# Mutating a minibinder against a bacterial CBS domain protein

A tyrosine sits among several phenylalanines in the binding site of this target, a bacterial CBS domain-containing protein. Elsewhere the site is rich in lysine and arginine.

Target sequence: MKIKEVMITDLTSVSDDTPIKEAVKIMSRQRIVGLPVVDNEQNVIGIITKSDAAKAFLPEYYKELQNSSFIPDFDQFSKQAKKIAHLPVRDFMTAKVYSLEEDTSRTEAANLLFRKHLRIVPVVRSGKLVGILTPSSLFKNAMEEN

Starting binder, 93 residues: MLERILEYFEKIAEKNEGGSEEFKRLLKRFVRLFKKFLDADDDDVEELEKELKEFKKDLIKFLKKYSSSKNSKAMKIVKFMANMVEVAKILLN

Structure prediction before any mutation:
């Protein structure tokens, strides 16, 4: 059985200039741990996760922790954090992406997810995004086909 | 990265060093809430935002209550938690 038969096709991808806040809202709406990032031709160029989005704020956290005030200046931090939340996903995404061709066997896909500890993998046809694969989508359908 | 920070906070909360039971309860609450944030879907957002808002109030109360304290490690950690709660609220909104 091939992964194109079990992959999730009803999803939203994002462009590399999408604000990280918008990407996080889409992840919550689609109930997925990450989003494929694509260019104008639907080539997969990265993956963005909520953990990647949170990483964008680490330099500002470090700066606030060194603040001499015993109570954080939330007004100044919030203003800077709101600006950071609008930064593009390309600055924080994982650009080294493991992807799978849609004709890949379920067994081969399972080996990749296990070996690389992946929670989401883009599925492509000739490099173009056609779906995503998660452990849940892969294993749930396998149990049902028996 | 972020998961390693949560693991570190779990370790501190389990140790009997340097912290009050109030501080340890804040650590445990932060870990629980931030794990919820990382796994949240749209059905969870409204409740999680309410929990984060309440937790931020408790973090601020701690900072004010112990503002004269010389335990700068605990105060720095509570400041960090308050900042991360604000980030989670911004990203959920």
């Amino acid at each position: 059985m091939k992964i194109k038969e079990v992959m999730i096709t009803d999803l939203t991808s994002v462009s590399d200039d999408t604000p990280i806040k918008e990407a996080v809202k889409i992840m919550s709406r689609q109930r997925i741990v990450g989003l494929p990032v694509v260019d104008n031709e639907q080539n997969v160029i990265g993956i963005i996760t909520k953990s990647d989005a949170a990483k964008a704020f680490l330099p500002e956290y470090y700066k606030e922790l060194q603040n001499s005030s015993f109570i954080p200046d939330f007004d100044q931090f919030s203003k800077q954090a709101k600006k950071i939340a609008h930064l593009p996903v390309r600055d924080f995404m994982t650009a080294k992406v493991y992807s799978l061709e849609e004709d890949t066997s379920r067994t081969e896909a399972a080996n990749l997810l296990f070996r690389k500890h992946l929670r989401i993998v883009p599925v492509v046809r000739s490099g173009k995004l056609v779906g995503i694969l998660t452990p849940s989508s892969l294993f749930k359908n396998a149990m049902e086909e028996n | 990265m972020l998961e390693r920070i949560l693991e570190y906070f779990e370790k501190i909360a389990e140790k009997n060093e340097g912290g009050s039971e109030e501080f340890k309860r804040l650590l445990k609450r932060f870990v629980r809430l931030f794990k919820k944030f990382l796994d949240a879907d749209d059905d969870d957002v409204e409740e999680l935002e309410k929990e984060l808002k309440e937790f931020k109030k408790d973090l601020i109360k701690f900072l004010k209550k112990y503002s004269s304290s010389k335990n700068s490690k605990a105060m720095k950690i509570v400041k960090f938690m308050a900042n991360m709660v604000e980030v989670a609220k911004i990203l959920l909104n």

Every structure and outcome here is computed, a plausible estimate rather than a measurement. Each candidate carries mutations in the parent, the best binder so far, and replaces it only by outperforming it.

## 1. S72K and V87T

Binder Ser72 has no steady partner, while Val87 on helix 4 rests against target Phe57 and Phe77. True or false: this candidate is predicted to outperform the parent.

False, it is predicted to underperform, and it finds no reliable pose. Threonine brings a hydroxyl to an aromatic patch, but either mutation could be responsible.

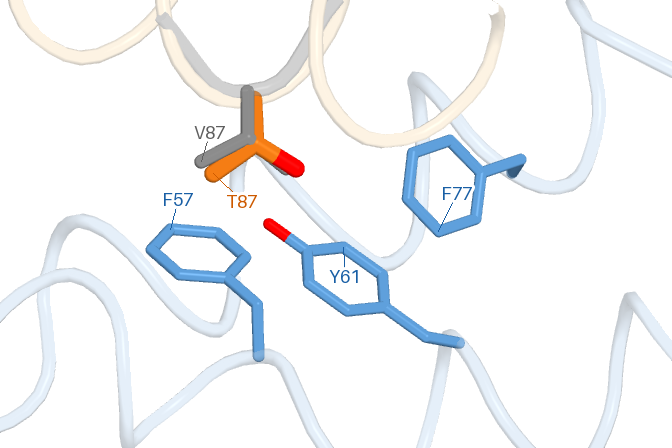
V87T laid onto the parent's pose, with the old side chain gray, the new one orange, and target Phe57, Tyr61 and Phe77 blue. In every panel, a dashed line is a polar contact in that particular model; the text goes by what most predictions agree on, which may be fewer bonds.

## 2. S67D, F80W and M84A

Binder Ser67 touches target Phe70, Phe80 meets target Tyr61 and Leu65, and Met84 makes no lasting contact. Do these mutations tend to improve or spoil predicted binding?

They tend to spoil it, leaving the binder's placement uncertain. A charge beside a phenylalanine or an oversized ring at position 80 might be the cause.

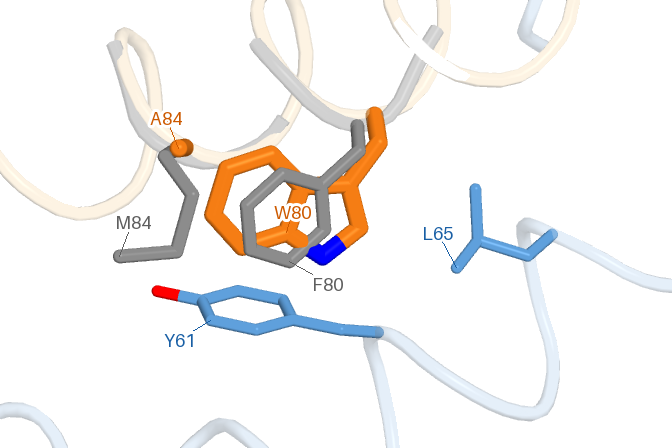
F80W and M84A laid onto the parent's pose, near target Tyr61 and Leu65.

## 3. D42F and F80I

Binder Asp42, in a loop, shares a backbone hydrogen bond with target Ser28 and touches Arg29. Binder Phe80 lies against target Tyr61 and Leu65. Say whether this pair raises modelled binding.

It does, and the candidate becomes the parent. Phe42 rests on target Ser28, while Ile80 keeps both partners and adds target Ile71. The pose shifts, bringing binder helix 1 against target Lys55 and Tyr62 and breaking binder Asp41's salt bridge to target Arg31. Better nonpolar packing may explain the gain, though neither mutation is tested alone.

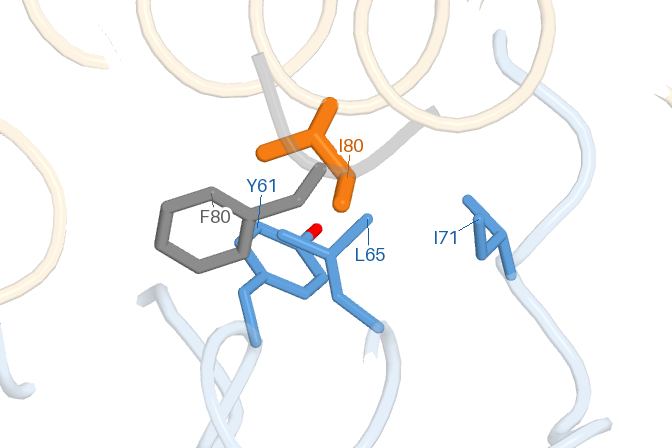
F80I with target Tyr61, Leu65 and Ile71.

## 4. A40N, D44S and K79M

Binder Ala40 touches target Arg31 and Ile32, Asp44 has no regular partner, and Lys79 touches target Ile71. True or false: this candidate is expected to bind better than the parent.

True, and it becomes the new parent. Asn40 hydrogen-bonds to the backbone of target Met27 and Ile32, to Lys50 and, through its own backbone, to Arg31. Ser44 grazes target Arg31, and Met79 settles on target Pro72 and Phe74. The pose shifts again, giving up the recent helix 1 contacts. An amide can both donate and accept hydrogen bonds, which plausibly suits this stretch of exposed backbone, although the credit is shared.

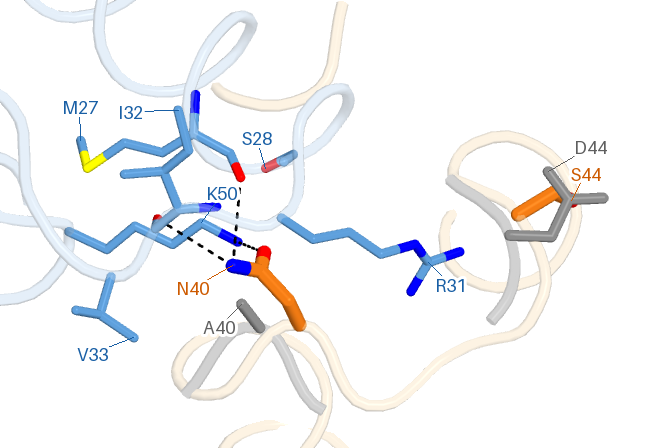
A40N and D44S with target Met27, Arg31, Ile32 and Lys50.

## 5. R4K and N83G

Binder Arg4 has no steady contact, while Asn83 lies against target Tyr61 and Phe77. Does this pair improve or spoil predicted binding?

It spoils it. Lys4 also lacks a partner, and Gly83 only brushes target Phe74 and Phe77. Glycine is the likelier cause, since it removes packing and tends to loosen helices.

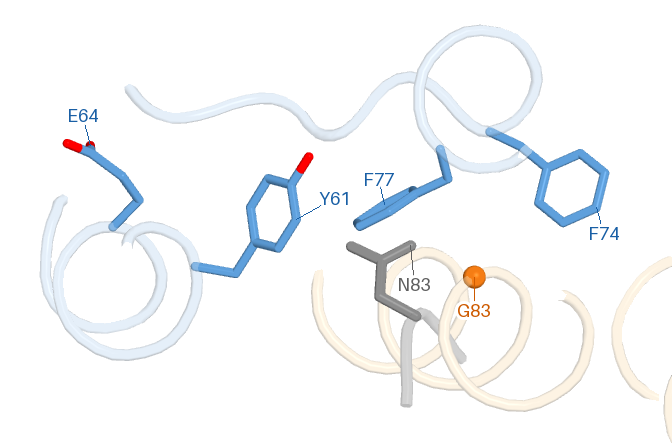
N83G with target Tyr61, Phe74 and Phe77.

## 6. D43K, V87T and N93S

Binder Asp43 bonds through its backbone to target Arg31, Val87 meets target Phe57 and Phe77, and Asn93 grazes target Lys21 and Lys25. Say whether these mutations raise computed affinity.

They do, and all three are carried forward. Lys43 keeps the backbone bond, Thr87 stays on target Phe57 and hydrogen-bonds to Tyr61, and Ser93 bonds to target Lys21. The new hydrogen bonds may help. V87T also appears in the unsuccessful candidate 1, so the parent or the accompanying mutations seem to matter.

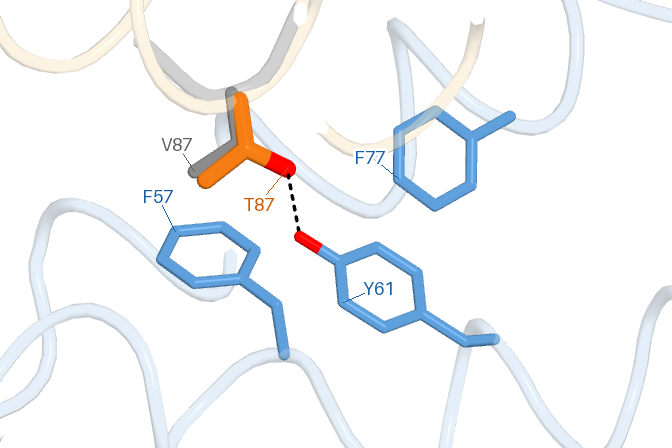
V87T with target Phe57, Tyr61 and Phe77.

## 7. F9M, N83G and I90V

Binder Phe9 has no stable contact, Asn83 meets target Tyr61 and Phe77, and Ile90 meets target Ala81 and Lys82. True or false: this candidate is predicted to beat the parent.

False, it falls short. Met9 has no partner, Gly83 makes just a backbone bond to target Tyr61, and Val90 keeps its neighbours. Binder Glu86 loses its hydrogen bond to target Ser78. Trimming helix 4 probably costs more than new contacts from helices 1 and 2 repay.

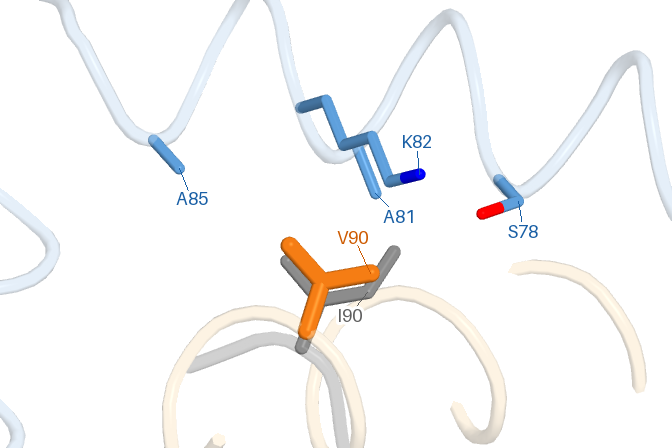
I90V with target Ser78, Ala81 and Lys82.

## 8. E3Q, D39F and S93G

Binder Glu3 hydrogen-bonds to target Ser51, Asp39 forms a salt bridge with target Arg119, and Ser93 bonds to target Lys21. Do these mutations improve or spoil modelled binding?

They seem to do neither, so the parent stays. Gln3 loses contact, Phe39 leans on target Arg119, and Gly93 skims target Lys21 and Lys25. These polar bonds may be worth little, or the new packing may offset their loss.

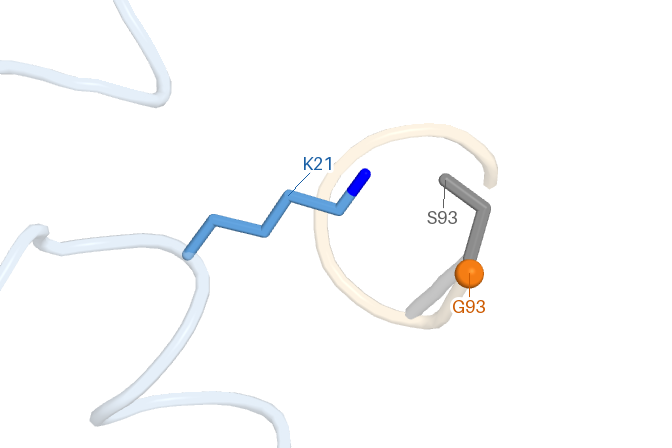
S93G with target Lys21.

## 9. A82F, N83D and L92H

Binder Ala82 touches target Phe74, Asn83 meets target Tyr61 and Phe77, and Leu92 brushes target Ser28 and Arg29. Say whether this set raises predicted binding.

It doesn't; it lowers it sharply. Phe82 stays on target Phe74, and His92 makes only glancing contacts. Asp83 leaves target Tyr61 and hydrogen-bonds to Ser78 and the Phe77 backbone, while binder Asn40 loses its bond to target Met27. Added bulk and charge among the aromatic rings may unseat the binder.

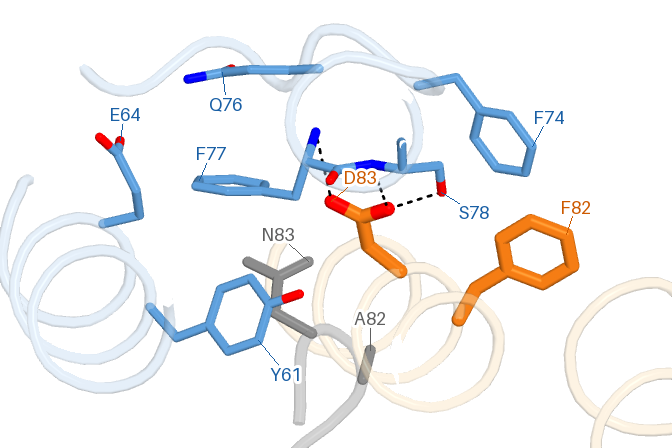
N83D and A82F with target Tyr61, Phe74, Phe77 and Ser78.

## 10. F37Q, E86K and L91T

Binder Phe37 contacts target Val24 and Lys50, Glu86 meets target Phe77 and Ser78, and Leu91 nestles against target Lys21, Val24 and Phe57. True or false: this candidate is expected to outperform the parent.

False, it is expected to bind far worse, and no dependable pose emerges. Both residues covering target Val24 turn polar and a charge is reversed, any of which could undo the interface.

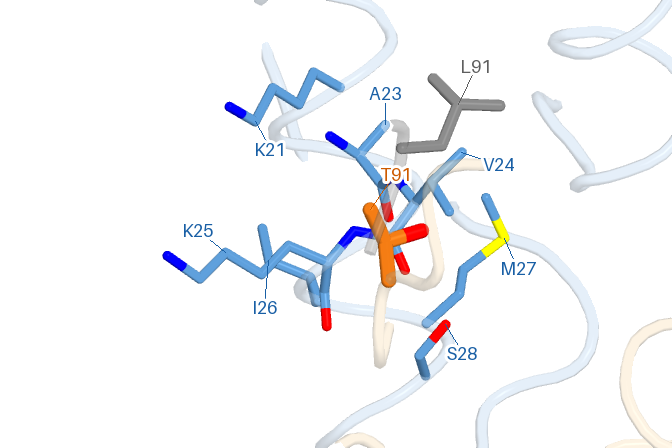
L91T laid onto the parent's pose, near target Lys21, Val24 and Lys25.

## 11. K73D, N83A and T87Q

Binder Lys73 has no steady partner, Asn83 meets target Tyr61 and Phe77, and Thr87 touches target Phe57 and bonds to Tyr61. Is predicted binding improved or spoiled?

It is spoiled. Asp73 remains unengaged, and Ala83 keeps both partners. Gln87 stays on target Phe57 but bonds to the Ala53 backbone in place of Tyr61. Its longer side chain may fit less well, though its effect is not isolated.

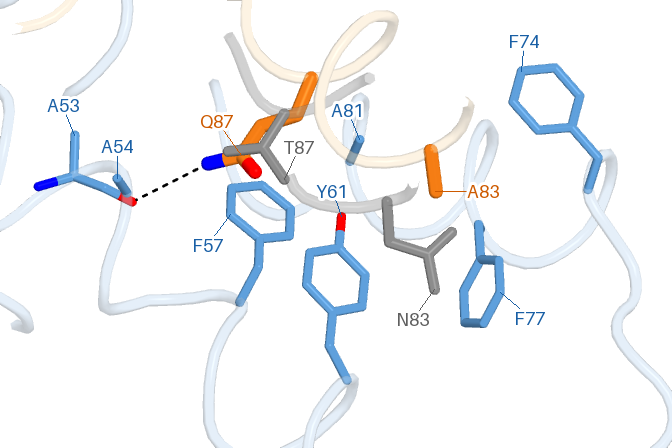
T87Q and N83A with target Ala53, Phe57, Tyr61 and Phe77.

## 12. A82P, T87I and L92I

Binder Ala82 touches target Phe74, Thr87 engages target Phe57 and Tyr61, and Leu92 grazes target Ser28 and Arg29. Say whether these mutations raise computed affinity.

They don't; they lower it greatly. Pro82 still meets target Phe74, Ile87 trades the hydrogen bond for packing against target Phe77, and Ile92 remains peripheral. The contacts hardly explain so large a drop, but proline may distort helix 4.

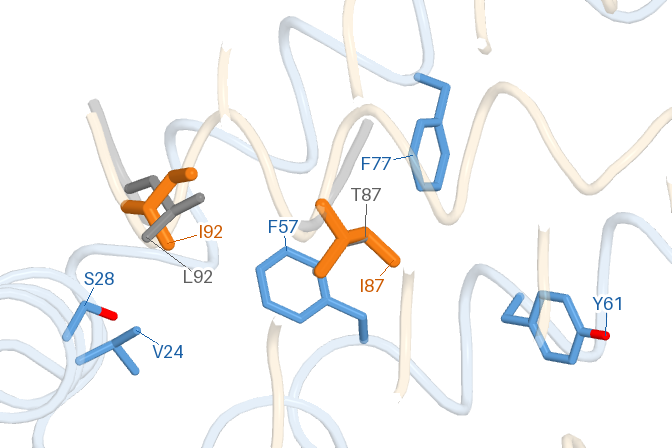
T87I and L92I with target Val24, Ser28, Phe57, Tyr61 and Phe77.

## 13. F37L, I60K and N71A

Binder Phe37 covers target Val24 and Lys50, Ile60 lies on target Phe74, and Asn71 skims target Phe70. True or false: this candidate is predicted to bind better than the parent.

False, it does worse. Leu37 keeps target Lys50 but misses Val24, Lys60 stays on target Phe74, and Ala71 loses touch. Binder Thr87 no longer bonds to target Tyr61. Thinner hydrophobic cover is a plausible cause.

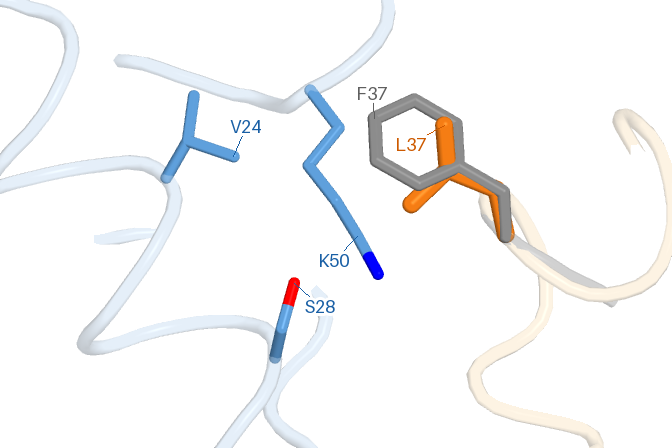
F37L with target Val24, Ser28 and Lys50.

## 14. F42N, V45A and L63M

Binder Phe42 rests on target Ser28 and Arg31, Val45 on target Ser28 and Arg29, and Leu63 on target Phe74. Does this set improve or spoil modelled binding?

It spoils it badly. Met63 keeps its partner, but Asn42 and Ala45 scarcely reach the target, and binder Asn40 and Lys43 lose their backbone bonds to target Arg31. The larger nonpolar side chains probably brace the binder's loop for hydrogen bonding.

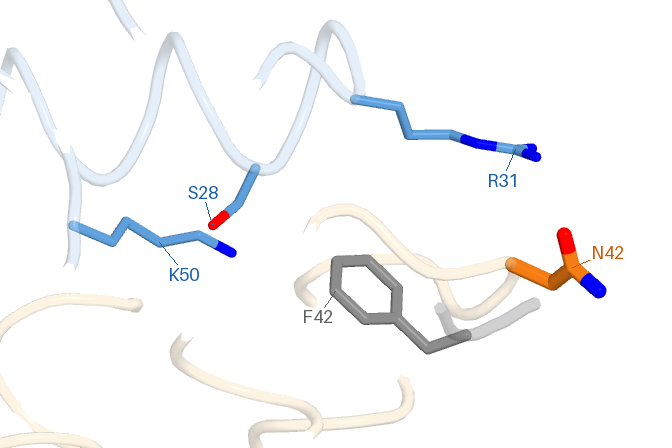
F42N with target Ser28, Arg31 and Lys50.

## 15. R4K and I90V

Binder Arg4 has no lasting contact, and Ile90 sits against target Ala81 and Lys82. Say whether this pair raises predicted binding.

It doesn't; it lowers it. Lys4 finds no partner and Val90 keeps both, but binder Glu86 loses its bond to target Ser78, as in candidate 7. The repetition suggests that isoleucine's extra carbon helps seat helix 4, though R4K cannot be excluded.

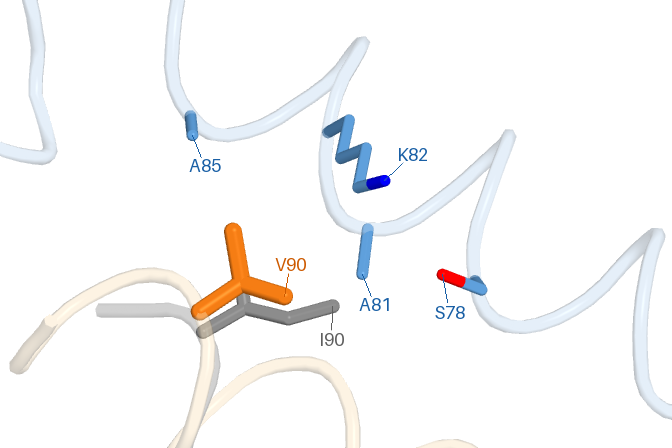
I90V with target Ser78, Ala81, Lys82 and Ala85.

## 16. E46Y, M79F and E86V

Binder Glu46 forms a salt bridge with target Arg29, Met79 touches target Pro72, and Glu86 lies on target Phe77 and bonds to Ser78. True or false: this candidate is expected to outperform the parent.

False, it is expected to underperform. Phe79 spreads over target Glu64, Phe70 and Pro72, and Val86 meets target Phe74 and Phe77, but Tyr46 disengages. The extra packing apparently fails to repay the lost salt bridge and hydrogen bond.

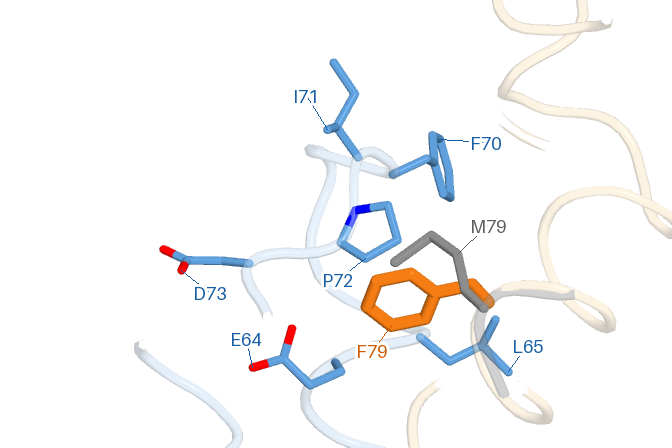
M79F with target Glu64, Phe70 and Pro72.

## 17. N40S, F42Q and S93Y

Binder Asn40 bonds to target Met27, Arg31, Ile32 and Lys50, Phe42 rests on target Ser28 and Arg31, and Ser93 bonds to target Lys21. Do these mutations improve or spoil predicted binding?

They spoil it severely, and the binder cannot be placed with confidence. Serine may be too short for asparagine's network, and a polar residue at 42 again accompanies a large loss. Tyr93 could also contribute.

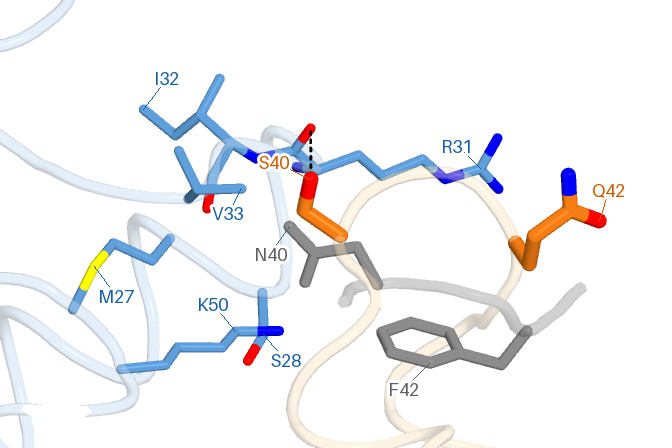
N40S and F42Q with target Met27, Ser28, Arg31, Ile32 and Lys50.

## What this target wants

The best design is candidate 6, which carries A40N, D42F, D43K, D44S, K79M, F80I, V87T and N93S. It is predicted to bind far better than the start, through a confidently modelled interface.

Final sequence: MLERILEYFEKIAEKNEGGSEEFKRLLKRFVRLFKKFLDNDFKSVEELEKELKEFKKDLIKFLKKYSSSKNSKAMKIVMIMANMVETAKILLS

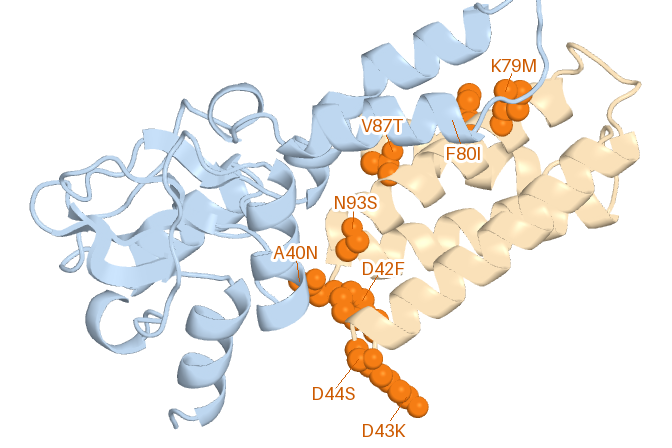
The final complex, with the target pale blue, the binder pale orange and side chains that differ from the start as orange spheres.

Because mutations always come in groups, preferences at single positions are inferences. Around target Val24 to Ile32, the predictions favor a hydrogen-bonding asparagine at binder position 40, supported by nonpolar Phe37, Phe42 and Val45, with Glu46 paired to target Arg29.

Along the target's aromatic face, they favor an intact helix 4. It offers nonpolar Met79, Ile80, Ile90 and Leu91, a small Ala82 and a neutral Asn83, while Glu86 and Thr87 hydrogen-bond to target Ser78 and Tyr61 respectively. Binder Ile60 and Leu63 cover target Phe74, and binder positions 3, 39 and 93 appear more forgiving.

The predictions disfavor glycine or proline in the middle of helix 4, new charges against the target's aromatic rings, and smaller or more polar replacements for the binder's hydrophobic anchors at 37, 42, 45, 90 and 91.